# A minibinder for Gloeobacter Gll0992

The target is the Gll0992 protein from Gloeobacter.

Target sequence: MKAPRRRAVAMLGSLLTAALLARTGDAQTTVPPKDKAIVLSLQKGGYVLFWRHPKTDPAQADTDTLNLDNIKAQRQLTAEGRSQAKATGESMRALSIPIGKVISSKYSRATEAAQLAGFANAELSLDVSEPQNVPPLEARRRAAELRKLLATKPAAGTNTLIVGHRPNLQDVAGKEFADVAEGEIVVFEPAGGQDFKPVARIPFESWAQWSAK

Starting design: GLTEEEKAAIRQGMTRVRRASHSFFMDQYDAAARLPDPEESVAGMLLVNAMWTALNVILNRVFQEIQRRLEED

The predicted pose of the binder on its target:
């Protein structure tokens, strides 16, 4: 009795594995050779992805930094930025990249990006909100909390996604991130305690290319 | 009146002011944190934080007025 059941489970497992590999294989054929290693790593999970919000209108400014509910007083995503957010989320799904916890800045350019990417239940947090608009004491508190997030292993088989701002990364990980572009994702490997290391930087154009047909 | 390009430059200037303010006050805060006397260090960090707060009240009022006038122009 155990032998027939073991063969049936093995056959179902093999069919499911073949179907997953076939789908993953098709998505992988649009991934250039230089990017295949990072895409395979993200498909396994275990990383913390810091996503700088997509394209905003540089002709806008944050003019009411004490009231984040005043959305009209915040720099907003452009139509292109909204398209970038949608495309990034679609690409992650097409490549079967598992996203578990999603944490977003409270600024509308970040929350809207998370929603458009398909993460309607993102946790909104001051810890990853724009630190240039708060007192130094609060900016240092936010940097300490982000450091903990980057050092925290995601739930098994998933990646953590954080949607935030360039100064968040600069305050925690240093000046090498002063040129992180809008829409860029920096991939961190948690190392336990307060430790982490950057392992990749993925510009928006890569996500667009990976989902192109 | 001002062109749309000139209005955009003024708004970008407000962003540059906030960036410069953040950089300056973070440097001053970190310098206070490094003072060897703990009481002087805490007092300095609190002072820097209070100075940032006072400036930010002014900046918010000025930037909101500039934005209002740019919308009218």
């Amino acid at each position: 009795m155990k032998a027939p059941r073991r063969r049936a489970v093995a056959m179902l497992g093999s069919l499911l594995t073949a179907a997953l590999l076939a789908r993953t294989g098709d998505a992988q054929t649009t991934v250039p050779p230089k990017d295949k290693a990072i895409v395979l790593s993200l498909q396994k999970g275990g990383y913390v992805l810091f996503w700088r919000h997509p394209k905003t209108d540089p002709a806008q400014a944050d003019t009411d930094t004490l009231n984040l509910d005043n959305i009209k007083a915040q720099r907003q995503l452009t139509a292109e930025g909204r398209s970038q957010a949608k495309a990034t989320g679609e690409s992650m799904r097409a490549l079967s990249i598992p996203i578990g916890k999603v944490i977003s800045s409270k600024y509308s350019r970040a929350t809207e990006a998370a929603q458009l990417a398909g993460f309607a239940n993102a946790e909104l947090s001051l810890d990853v909100s724009e630190p240039q608009n708060v007192p130094p004491l609060e900016a240092r508190r936010r940097a300490a909390e982000l450091r903990k997030l980057l050092a925290t292993k995601p739930a098994a088989g998933t990646n953590t996604l954080i949607v935030g701002h360039r100064p968040n990364l600069q305050d925690v990980a240093g000046k090498e991130f002063a040129d992180v572009a809008e829409g860029e994702i920096v991939v961190f490997e948690p190392a336990g305690g307060q430790d982490f290391k950057p392992v990749a930087r993925i510009p928006f154009e890569s996500w667009a290319q990976w989902s192109a047909k | 009146g001002l062109t749309e390009e000139e209005k955009a430059a003024i708004r970008q200037g407000m962003t540059r002011v906030r960036r410069a303010s953040h950089s300056f006050f973070m440097d001053q805060y970190d310098a206070a944190a490094r003072l060897p006397d703990p009481e002087e260090s805490v007092a300095g960090m609190l002072l820097v934080n209070a100075m940032w707060t006072a400036l930010n009240v002014i900046l918010n009022r000025v930037f909101q007025e500039i934005q209002r006038r740019l919308e009218e122009d």

All structures and binding changes described here are computational predictions, not experimental observations.

## The patch around target L137

The first design combines Y29F and D30A in binder helix 1 with N49F in helix 2, and it ranks far worse than the starting template. Originally, Y29 rests against target P136, L137 and R140, D30 forms a salt bridge with R140, and N49 hydrogen-bonds to the L137 backbone. Alanine and phenylalanine cannot supply those polar interactions, but the variant has no reliable binding geometry to confirm the cause.

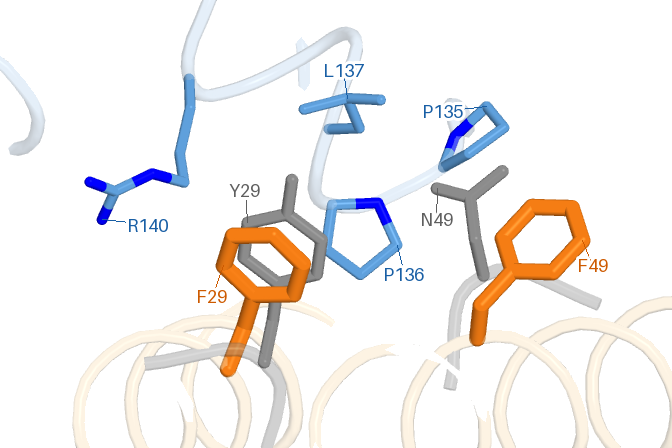
Y29F and N49F near target P136, L137 and R140, with old side chains in gray, new ones in orange and target residues in blue. Throughout, dashed lines are the polar contacts of just the one model drawn; the text follows the consensus of the predictions, so the two can differ.

Y29F alone is predicted to stabilize the complex, and this design becomes the template. Phenylalanine touches the same target residues as tyrosine. The hydroxyl is probably a burden beside nonpolar P136 and L137, since burying a polar group costs its hydrogen bonds to water.

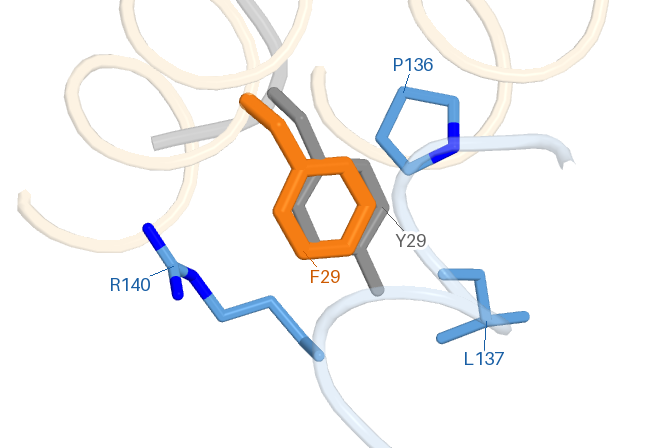
Y29F beside target P136, L137 and R140.

## Contacts along both binder helices

Q67E, in helix 2, leaves predicted affinity essentially unchanged and is not kept. Neither side chain holds a lasting contact with the target here, so the added charge has no evident partner.

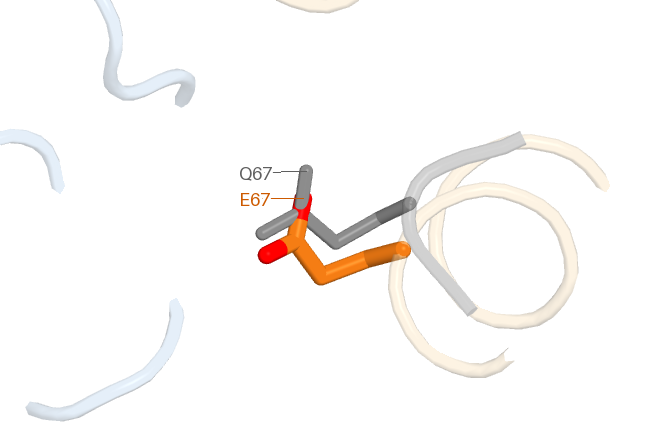
Q67E, with no target residue near enough to be drawn.

With R11K, F29S and N56E, the design scores below the template. Binder K11 still lies against target A59, and E56 preserves the hydrogen bond to target T65 while reaching L66. Serine at 29 hydrogen-bonds to target R140 but no longer covers L137. Losing the ring is a plausible cause, although the mutations are not separated.

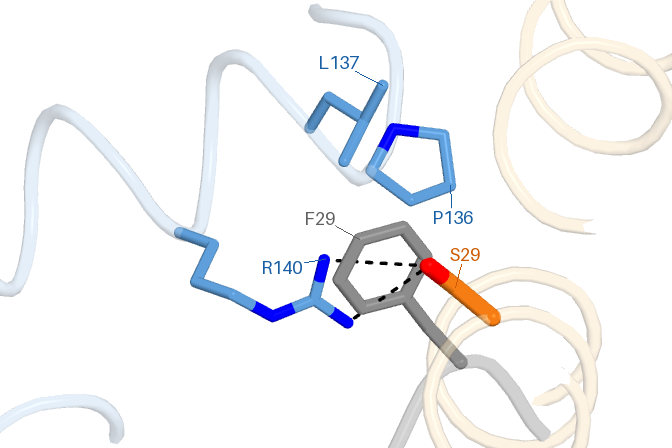
F29S beside target P136, L137 and R140.

Q12N, R19D and M26I together rank about level with the template, which stays in place. Binder D19 replaces a like-charge encounter with target R166 by a salt bridge. However, the shorter N12 only grazes target P58, and I26 keeps target P136 and R140 but loses A139. Gains and losses may cancel, or each may be small.

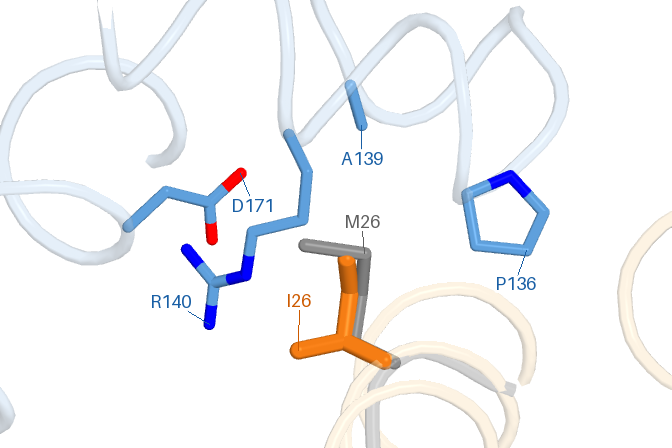
M26I among target P136, A139, R140 and D171.

Predicted affinity falls steeply with R18Q, S41V and N56Q. Binder R18 hydrogen-bonds to the backbone of target D62, and N56 to target T65; the glutamines lose these bonds and merely brush the surface. Position 41 stays out of steady contact. The losses suggest that a polar side chain needs the right reach as well as the right chemistry.

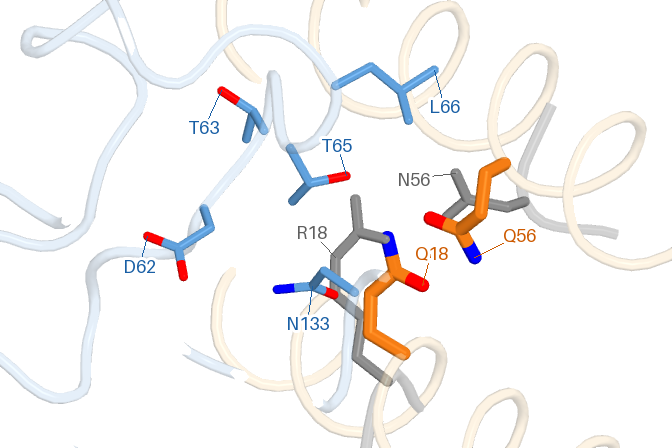
R18Q and N56Q near target D62, T63, T65 and N133.

## The face of binder helix 1

D30S is predicted to destabilize the complex. Serine, short and neutral, gives up the salt bridge with target R140, and binder M26 also loses touch with that arginine. The aspartate may therefore both pair with the charge and hold R140 where methionine can pack against it.

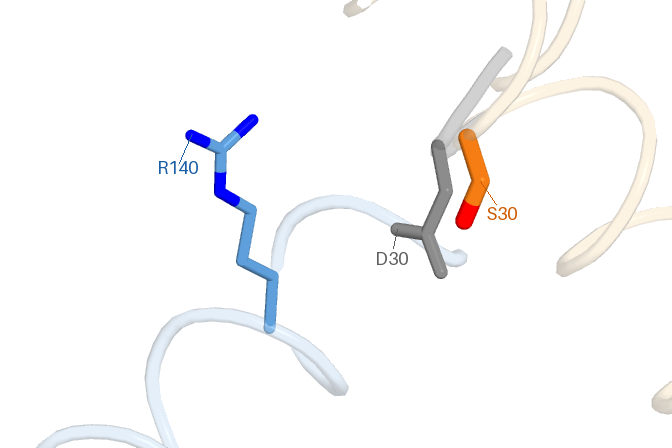
D30S beside target R140.

F29R scores far below the template. It replaces the ring lying on target P136, L137 and R140 with a flexible, positively charged side chain. No dependable complex emerges, but positive charge is probably ill suited to a greasy patch bordered by arginine.

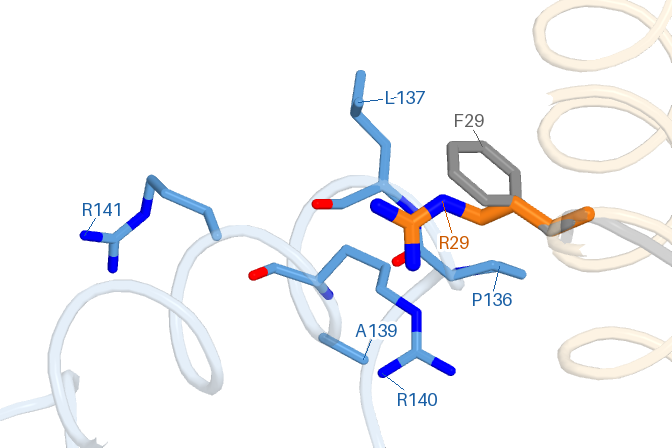
F29R, laid onto the template's pose, near target P136, L137, R140 and R141.

The combination of H22D, F29L and N49Q ranks much worse, and its placement on the target is uncertain. In the template, H22 packs against target P131 and Q132 and hydrogen-bonds to the P131 backbone and to D171. Aspartate could repel D171, leucine lacks the flat ring of F29, and glutamine may overshoot the target L137 backbone that N49 engages. Any of these could contribute.

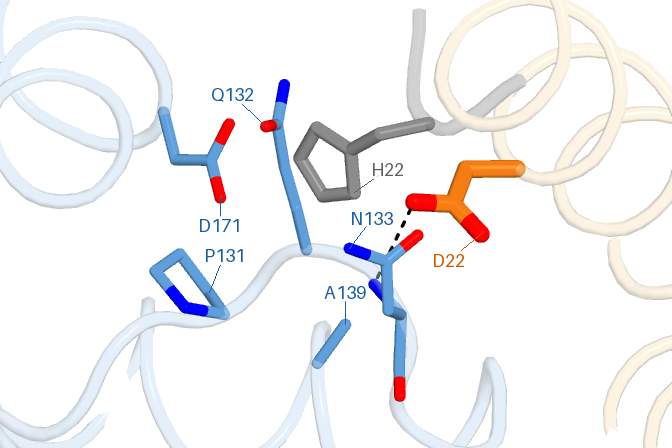
H22D near target P131, Q132 and D171.

R19I makes no appreciable difference to predicted affinity and is set aside. Isoleucine removes the positive charge near target R166 but gives up most of the contact with Q132. As with the design containing R19D, relieving the apparent repulsion brings no net benefit.

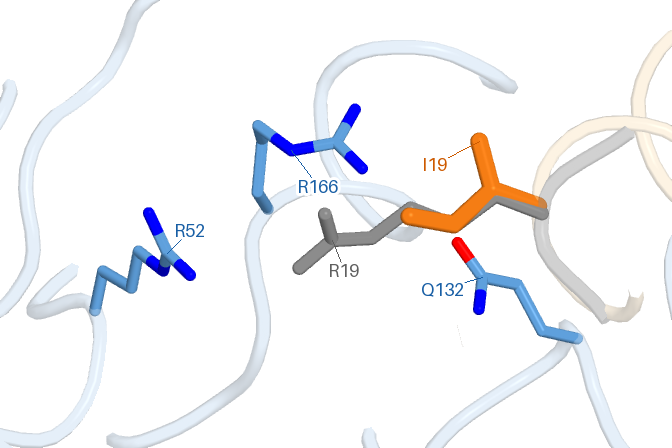
R19I near target R52, Q132 and R166.

## The target loops and neighboring contacts

Predicted affinity rises with R11N, N56L and Q64R, and all three are carried into the new template. Where binder R11 simply leans on target A59, N11 hydrogen-bonds to its backbone and also contacts Q60 and A61. Binder L56 trades the hydrogen bond to target T65 for packing against N133, V134 and P135. Binder R64 gives up a hydrogen bond to the target T63 backbone but forms a salt bridge with target D64. Each exchange is chemically reasonable, and this design alone cannot apportion the gain.

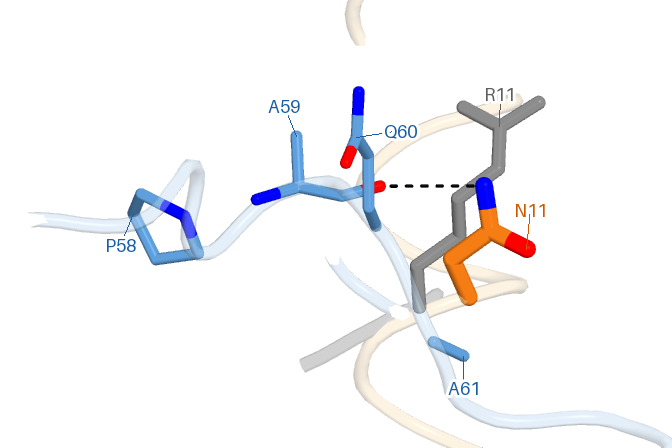
R11N beside target P58, A59, Q60 and A61.

A design carrying T15F, H22I and F63S falls far below this template in the ranking. Binder T15 lightly touches target Q60 and A61, whereas F15 finds no steady partner. Binder S63 still contacts target T63. Isoleucine at 22 cannot reproduce the histidine's hydrogen bond, now made to the target Q132 backbone, and binder N11 loses part of its loop packing. The damage may be spread over several sites.

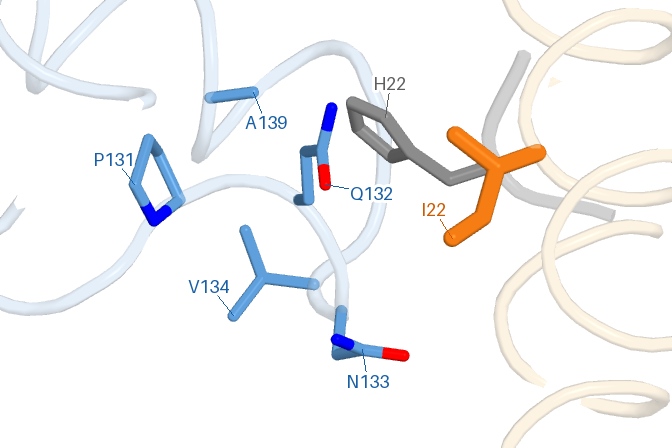
H22I near target P131, Q132 and N133.

N11D, R19N and N60S are together predicted to destabilize the complex severely, leaving no trustworthy pose. Aspartate lacks the amide with which N11 can donate a hydrogen bond to the target A59 backbone. Serine may be too short to replace binder N60, which bonds to both the side chain and backbone of target T65. Position 19, tolerant so far, is the less likely cause.

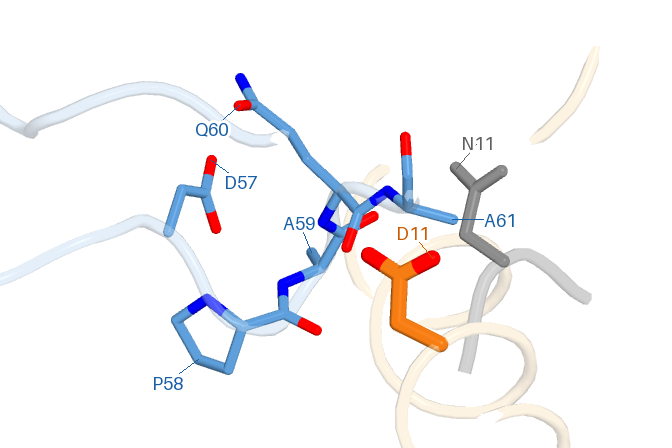
N11D, laid onto the template's pose, near target D57, P58, A59 and Q60.

With F29Y, D30W and V48S, the design again ranks far worse. These mutations restore the less favored hydroxyl at 29, replace the salt-bridge partner of target R140 with a bulky ring, and put a polar group where V48 skims target P136. The complex is too uncertain to interpret, but the first two changes run against the single-mutation results.

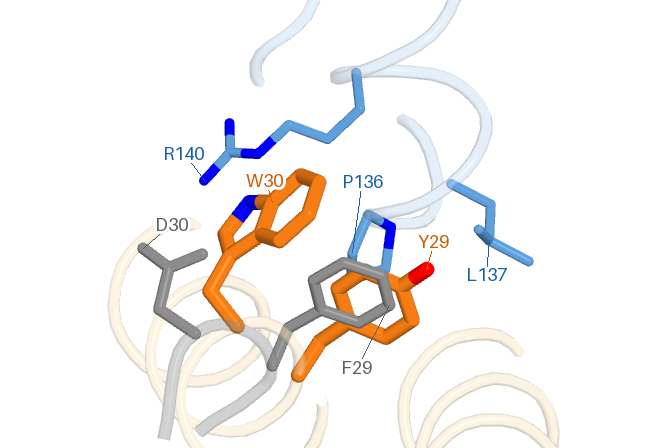
D30W and F29Y, laid onto the template's pose, near target P136, L137 and R140.

Reverting one position with L56N lowers predicted affinity, so leucine stays. Asparagine leaves the target N133–P135 stretch and makes only a glancing contact with T65, while binder R18 loses its hydrogen bond to that threonine. This comparison isolates a contribution from L56, probably through nonpolar packing, and leaves the individual values of N11 and R64 unresolved.

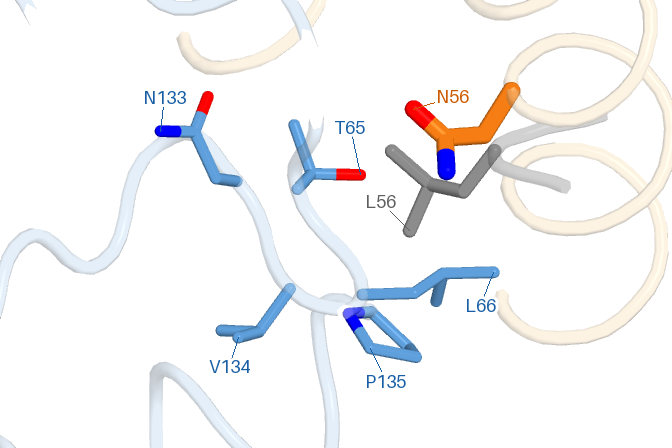
L56N among target T65, L66, N133, V134 and P135.

## The whole interface

The best design carries R11N, Y29F, N56L and Q64R. It ranks better than the starting design and has a confidently predicted interface.

Final design: GLTEEEKAAINQGMTRVRRASHSFFMDQFDAAARLPDPEESVAGMLLVNAMWTALLVILNRVFREIQRRLEED

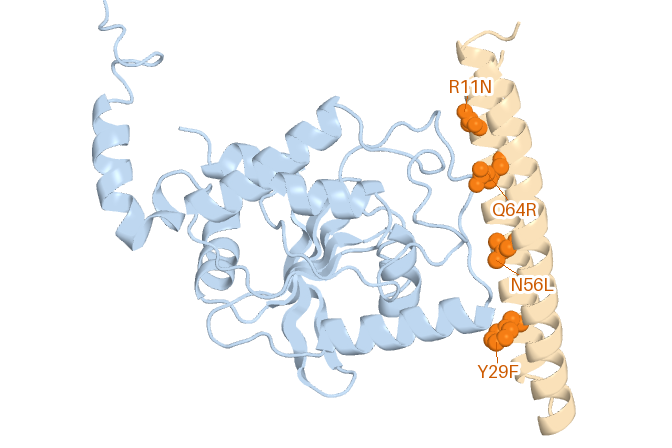
The final complex, with the target pale blue, the binder pale orange and the mutated side chains as orange spheres.

The predictions favor nonpolar cover for the target stretch from V134 to L137. The clearest preferences are phenylalanine at binder position 29, over target P136 and L137, and leucine at 56, against V134 and P135. Binder M26 and W52 extend this packing, though neither is tested alone. Beside the patch, aspartate at 30 is favored as the partner of target R140.

Along the target loops, the better-ranked design uses polar side chains that reach the backbone: binder N11 to target A59, R18 to D62, H22 to Q132 and N60 to T65. Binder N49 does the same at target L137, and R64 pairs with target D64. These preferences are less certain because they come from combined mutations.

Binder positions 19 and 67 appear tolerant, with no predicted gain from the substitutions tried. The changes to avoid, on these predictions, are polar or positively charged side chains at 29, a return to asparagine at 56, loss of the negative charge at 30, and substitutions that leave the target's backbone without its hydrogen-bond partners.